Designing a nanobody against a Bordetella DUF1508 protein

A surface built mostly from beta strands, with tyrosines and tryptophans lying among acidic side chains, poses a double problem: a binder must cover the rings without leaving buried polar groups unpartnered. Here a nanobody (VHH) faced such a site on a DUF1508 domain-containing protein from Bordetella. All structures were predicted, and every binding outcome was computed from them rather than measured.

Target sequence: MGEAETDWRQADDYYWAGAPGWTICRVWVGGAYRYELWHTRDGVGRMVGSRASFQGAVALFEQQAKG

Starting nanobody: EVQLVESGGGLVQAGGSLRLSCAASGSTLSIYMNRWYRQAPGKQRELVASILSNGLTLYVDSVKGRFTISRDNAENTLYLQMNSLKPEDTAVYYCWDPGGPGVRGGYWGQGTQVTVSS

Computed backbone of the complex, before any changes:
């Protein structure tokens, strides 16, 4: 069981909340689900990127944490 | 099914403001997520802002600090307050509702034109 999954809480069908200020949104685009990683700072969210899977979006978050 | 009708667009000078509305009918706005998108001539439709079920608002970099998305569930209406408008904001603006779990593609409004003159 991966430790990374324990930090993300699914709030509804369309998004998960992770570390403070971090959100993954699931949206249907072009016939497939996309998972968007968002970071909210000072009340303003920005899209960091999107991936084809939830785990892909989590991996993208982990890349940001190393920076 | 839900029908979405945008309004509030128009011609405005750079630096001006507009408030867009998106009224839902036939059903209510979903309680999950709503978005505004826009499409300029010759370009792909792009995301502008999202509001999540918990009220969290998310914006693309080009509009942060200038645009505010909000939702009035009692009025079944999504809003976009647009301030400090720039010519680059010129586009047709669309609201979007996911329709609910299991609905693919969601529902789009017909769009409202925003034109910002220099």

Numbering runs sequentially along each chain, not by an antibody scheme, and residues belong to the binder unless marked as the target's. Initially, the binding loop CDR1 met target Asp12, Tyr14, Cys25 and Glu36, CDR2 met target Asp12, Tyr15 and Trp38, and CDR3 met target Asp13, Tyr14 and Trp28.

The first candidate changed tyrosine 32 to arginine in CDR1 and glycine 105 to glutamate in CDR3. Tyr32 had rested against target Asp12 and Tyr14, while Gly105 grazed target Trp28. The binder was predicted to bind more avidly, and both mutations were kept. Glu105 lay against target Trp28, plausibly supplying surface that glycine lacked. Arg32 retained only target Tyr14, and Pro101 left target Asp13.

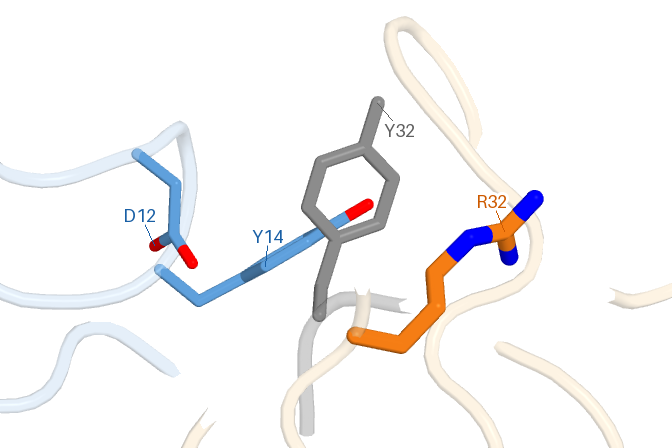
Tyrosine 32 (gray) to arginine (orange), with target Asp12 and Tyr14 (blue). Only one of the repeated predictions is pictured each time, with dashes for its possible hydrogen bonds; a bond that most other predictions lack is treated as absent in the text.

Next came arginine 35 to histidine in CDR1 and leucine 52 to methionine in CDR2. Arg35 had formed a salt bridge with target Glu36, and Leu52 had touched target Tyr15. This binder was expected to bind far less avidly than the best design so far. No reliable complex emerged. Histidine, shorter and mostly uncharged, probably could not sustain the bridge, though methionine may have contributed.

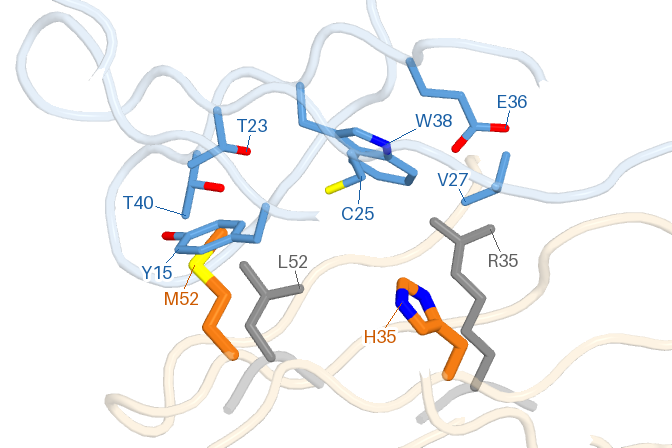
Arginine 35 to histidine and leucine 52 to methionine, near target Tyr15, Glu36 and Trp38.

Glycine 100 to threonine altered a CDR3 residue that then only brushed target Tyr14. With threonine in place, the modelled binder underperformed. Thr100 remained marginal, while contacts elsewhere shifted both ways: Gly99 gained a backbone hydrogen bond to target Tyr14, for example, but Arg104 left target Trp28. The branched side chain may have reshaped the loop.

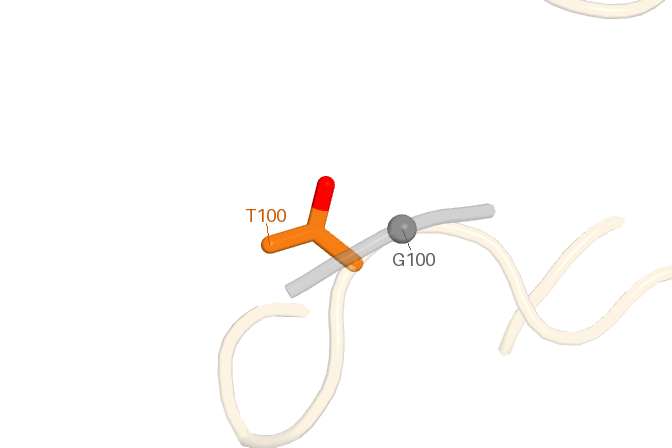
Glycine 100 to threonine, with the earlier binder superimposed on the new pose.

Proline 98 to glutamate replaced a CDR3 ring lying against target Tyr14. Set against the best design so far, the prediction was far worse. The binder found no convincing placement, perhaps because a long, charged side chain fitted poorly beside that tyrosine.

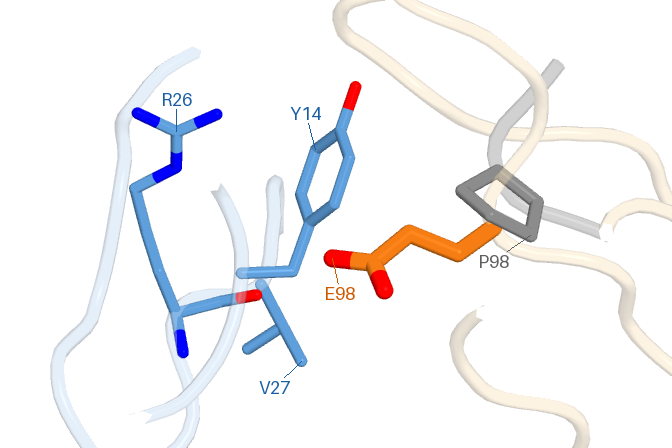
Proline 98 to glutamate, with target Tyr14, Arg26 and Val27.

Arginine 35 to alanine was paired with glutamate 105 to aspartate, changing the partners of target Glu36 and Trp28, respectively. Predicted binding was far weaker, with no dependable pose. Alanine cannot form a salt bridge, a likely cause, although the shorter aspartate was never tested alone.

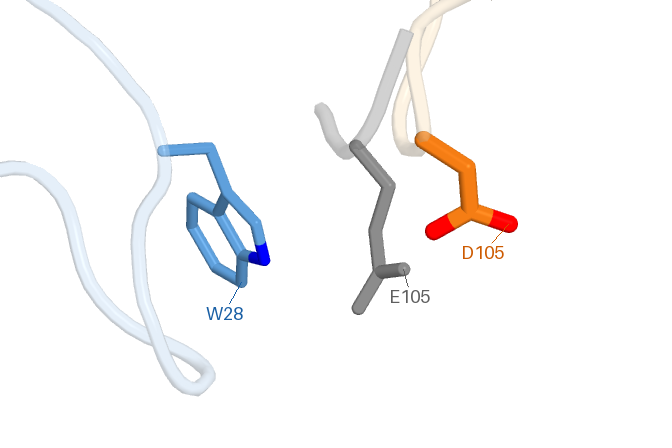
Glutamate 105 to aspartate beside target Trp28, superimposed on the earlier design's pose.

Arginine 32 to tyrosine restored the starting residue where arginine had contacted target Tyr14. This binder was expected to bind more avidly, and it became the best design so far. Tyr32 again covered target Asp12 and Tyr14, and Pro101 regained target Asp13, suggesting that a broad ring suited this patch. Only Glu105 now differed from the start, so the first candidate's gain could be credited to it.

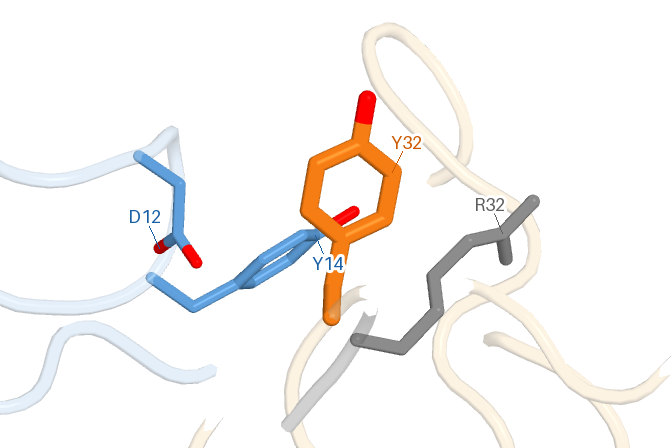
Arginine 32 to tyrosine, with target Asp12 and Tyr14.

Glutamate 105 to tyrosine exchanged a residue that now both leaned on target Trp28 and hydrogen-bonded to it. With tyrosine in place, the modelled binder fell far behind and could not be placed with confidence. A flexible hydrogen-bond acceptor apparently suited that tryptophan better than another ring did.

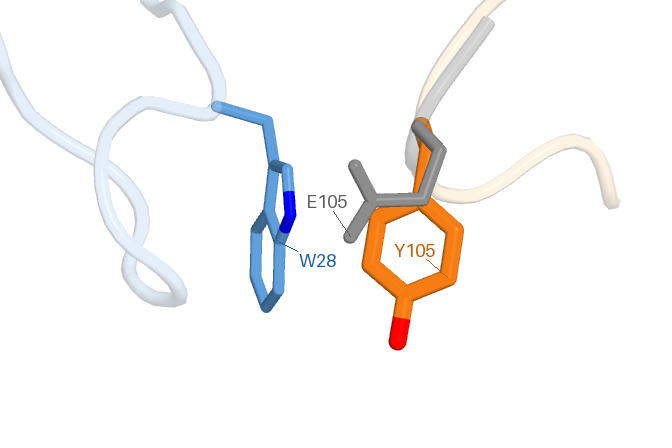
Glutamate 105 to tyrosine, beside target Trp28.

Glycine 100 to arginine came at a position whose backbone now hydrogen-bonded to target Tyr14. Its computed standing was far below the best design so far. Arg100 merely skimmed that tyrosine, although Thr57 gained a hydrogen bond to the backbone of target Gly43. Together with the threonine result, this suggested that the loop needed glycine's small size or flexibility.

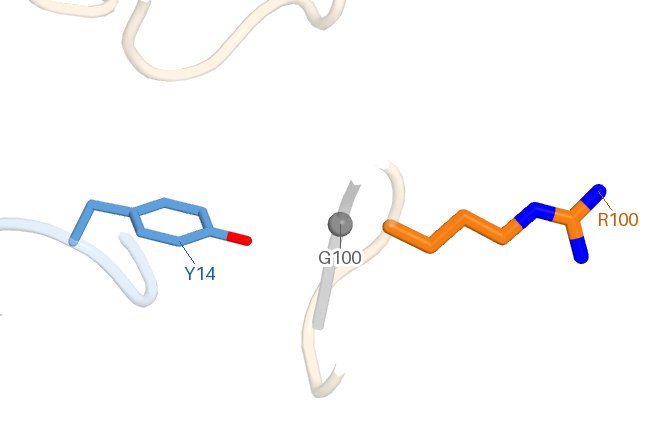
Glycine 100 to arginine, beside target Tyr14.

Another candidate combined threonine 57 to arginine in CDR2 with arginine 104 to glutamate in CDR3. Thr57 had no consistent partner, whereas Arg104 lay against target Trp28. The binder was predicted to bind far less avidly, and its pose was uncertain. Arginine pairs well with aromatic rings, so reversing that charge may have hurt, but either mutation could have been responsible.

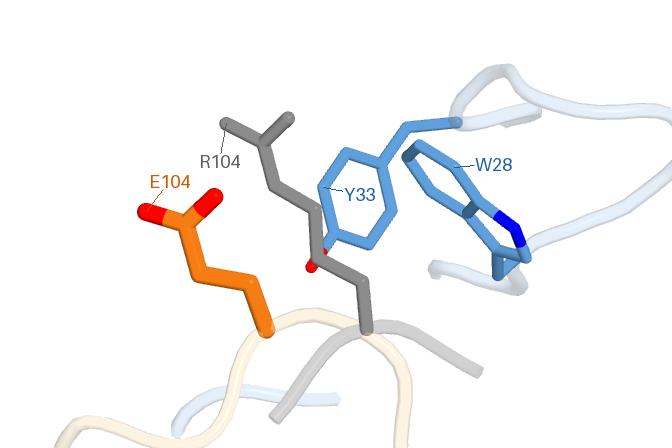
Arginine 104 to glutamate, with target Trp28 and Tyr33.

Leucine 58 to isoleucine and tyrosine 59 to aspartate changed CDR2 neighbours. Leu58 had pressed on target Trp38, and Tyr59 had lightly touched target Trp38, Gly45 and Arg46. This binder was expected to bind much more weakly than the best design so far. Without a trustworthy complex, contacts could not explain why.

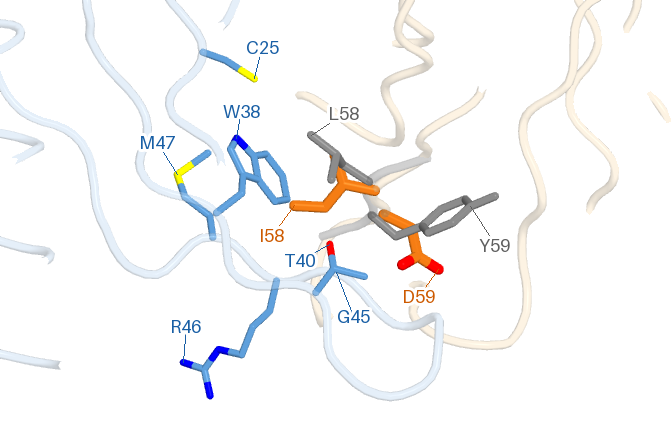
Leucine 58 to isoleucine and tyrosine 59 to aspartate, superimposed on the earlier pose near target Trp38, Gly45 and Arg46.

Tyrosine 32 to leucine came with arginine 104 to tyrosine. Tyr32 had covered target Asp12 and Tyr14, and Arg104 had met target Trp28. With both in place, the modelled binder underperformed badly and had no settled pose. Losing the ring at 32, the charge at 104, or both may have mattered.

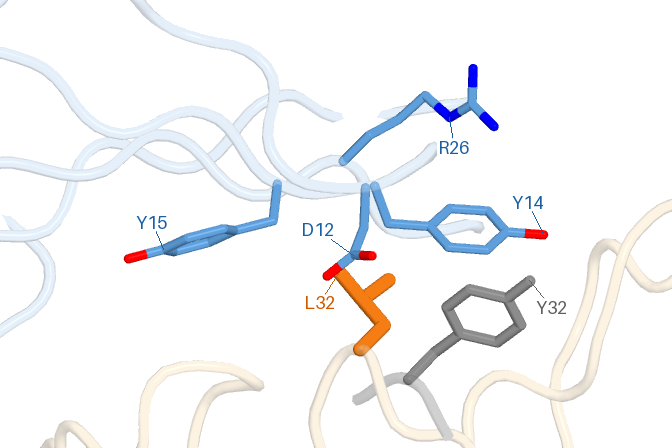
Tyrosine 32 to leucine, with target Asp12, Tyr14, Tyr15 and Arg26.

Proline 98 to serine revisited the CDR3 contact with target Tyr14. Against the best design so far, it came out ahead in the prediction and was carried forward. Ser98 kept the contact and added a backbone hydrogen bond to that tyrosine. Arg104 reached target Tyr33, while Ser53 lost its hydrogen bond to target Tyr15. Serine has the backbone NH that proline lacks and, unlike glutamate, is small and neutral, which may explain the gain.

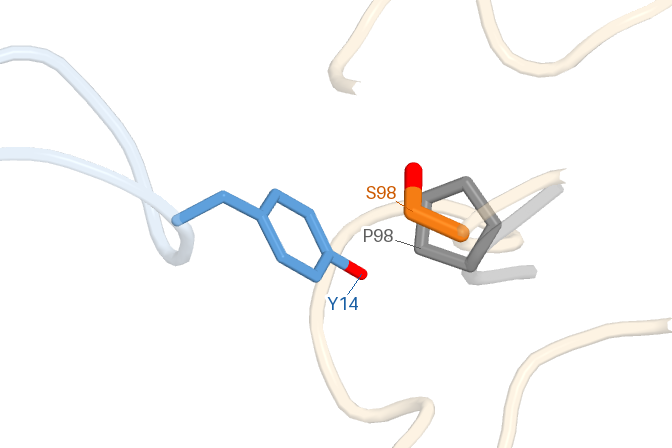
Proline 98 to serine, beside target Tyr14.

Glutamate 105 to tyrosine was then tried alongside Ser98, again replacing a partner of target Trp28. The binder was predicted to bind less avidly. Tyr105 did lie against the tryptophan, and Asp61 gained a salt bridge with target Arg46, but Arg104 left target Tyr33. The bulkier ring may have disturbed its neighbour.

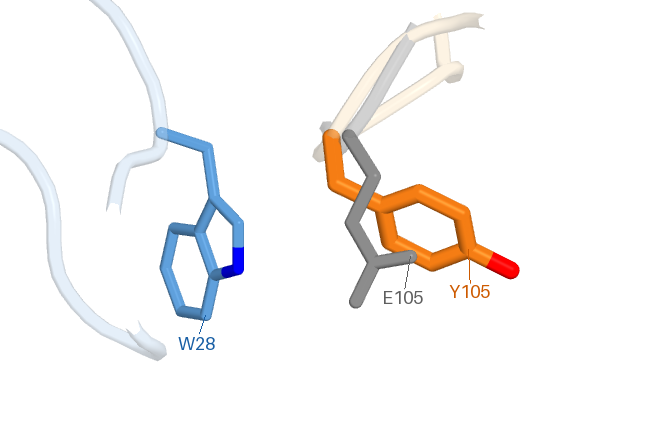
Glutamate 105 to tyrosine, with target Trp28.

Arginine 35 to histidine, this time alone, replaced the salt-bridge partner of target Glu36. This binder was expected to bind far less avidly than the best design so far, and no credible complex formed. Histidine alone was thus enough for a large loss, supporting the bridge as an anchor.

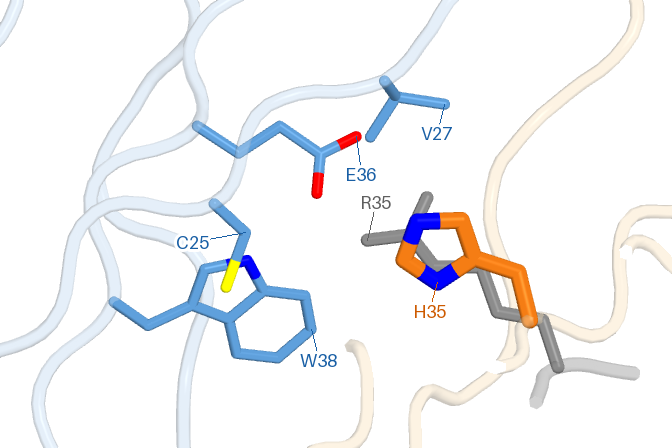
Arginine 35 to histidine, with target Cys25, Val27, Glu36 and Trp38.

Serine 53 to leucine changed a CDR2 residue hydrogen-bonded to target Asp12. With leucine in place, the modelled binder fell far short and lacked a reliable placement. A bulky hydrocarbon probably crowded the carboxylate while offering it no hydrogen bond.

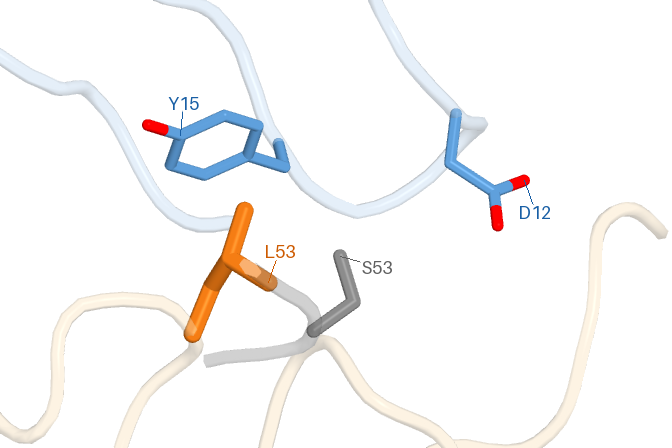
Serine 53 to leucine, with target Asp12 and Tyr15.

In CDR2, leucine 56 to aspartate accompanied tyrosine 59 to arginine. Leu56 had touched target Thr40, while Tyr59 lay on target Val44 and paired backbone to backbone with target Gly45. The pair's computed standing was far lower. Arg59 kept that pairing and hydrogen-bonded to the backbone of target Gly43, but Asp56 had no lasting partner, and Met33, Leu52 and Asn54 lost contacts. The new polar bond apparently could not replace hydrophobic packing.

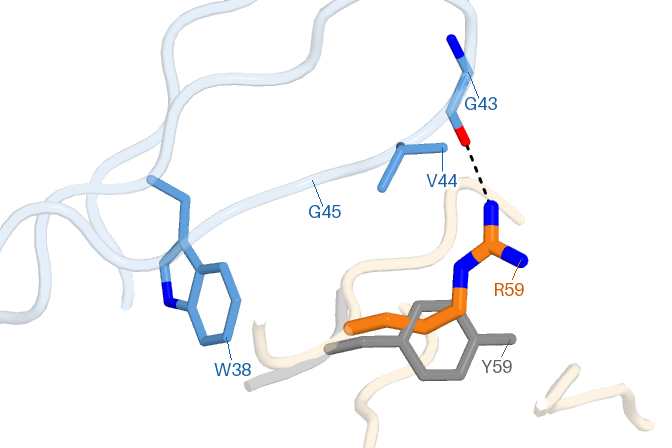
Tyrosine 59 to arginine, with target Trp38, Gly43, Val44 and Gly45.

Tyrosine 59 to tryptophan was combined with serine 98 to leucine. Tyr59 had engaged target Val44 and Gly45, and Ser98 had bonded to target Tyr14. Predicted binding was much weaker, and the pose was unresolved. Both replacements were larger, so crowding at either site was plausible.

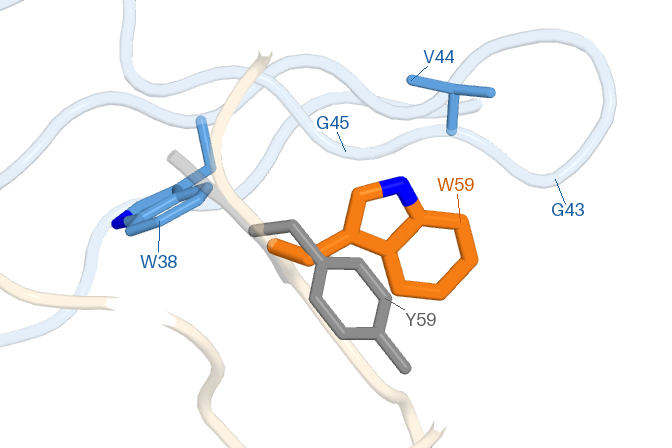
Tyrosine 59 to tryptophan, with target Trp38, Gly43, Val44 and Gly45.

Tyrosine 32 to histidine changed the ring covering target Asp12 and Tyr14. This binder was expected to bind less avidly than the best design so far. His32 kept both contacts and hydrogen-bonded to target Asp12. Ser53 and Gly99 also gained hydrogen bonds, but Met33 left target Val27. Tyrosine's broader surface may have mattered more than the added bonds.

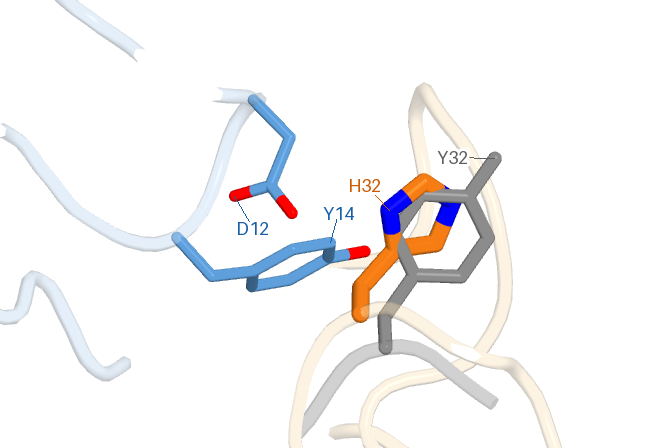
Tyrosine 32 to histidine, with target Asp12 and Tyr14.

Asparagine 54 to methionine came with threonine 57 to histidine in CDR2. Asn54 had hydrogen-bonded to target Tyr15, and Thr57 had paired backbones with target Gly45. With both in place, the modelled binder greatly underperformed. Both bonds gave way to glancing contacts, a likely cause, even though Ser53 regained its bond to target Tyr15.

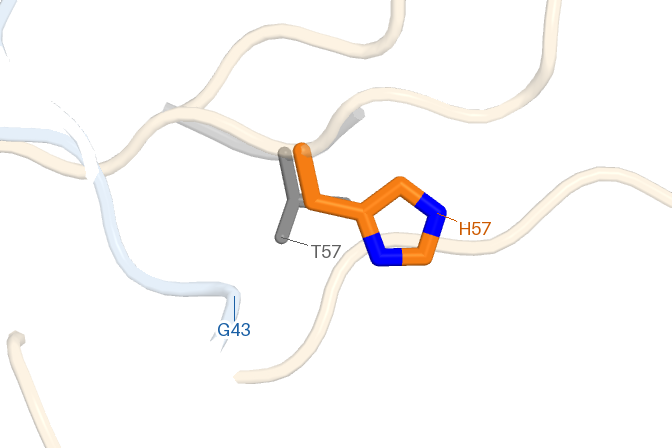
Threonine 57 to histidine, beside target Gly43.

The best design overall carried proline 98 to serine and glycine 105 to glutamate. It was predicted to bind far better than the start, with a confidently modelled interface.

Final nanobody: EVQLVESGGGLVQAGGSLRLSCAASGSTLSIYMNRWYRQAPGKQRELVASILSNGLTLYVDSVKGRFTISRDNAENTLYLQMNSLKPEDTAVYYCWDSGGPGVREGYWGQGTQVTVSS

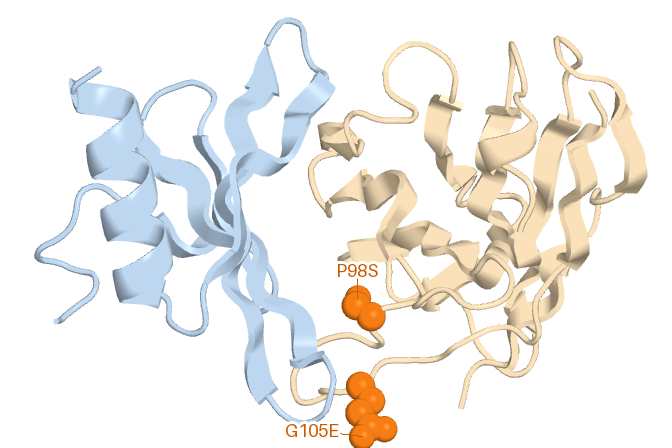
The final complex, with the target pale blue, the binder pale orange and the side chains changed from the start as orange spheres.

Against this target, the predictions favored Arg35 for a salt bridge with target Glu36, Tyr32 as a broad ring over target Asp12 and Tyr14, and Ser53 as a small hydrogen-bond donor to target Asp12. In CDR3, they favored small residues beside target Tyr14, namely Ser98 and Gly100, and glutamate over glycine or tyrosine at 105, beside target Trp28.

Less certainly, because these positions changed only in pairs, they favored keeping Arg104 against target Trp28 and Tyr33, polar Asn54 at target Tyr15, leucines at 52, 56 and 58 for hydrophobic packing, and Thr57 and Tyr59 along the backbone of target Gly45. They disfavored removing the charge at 35, replacing the tyrosine at 32, and adding bulk at 53, 98 or 100.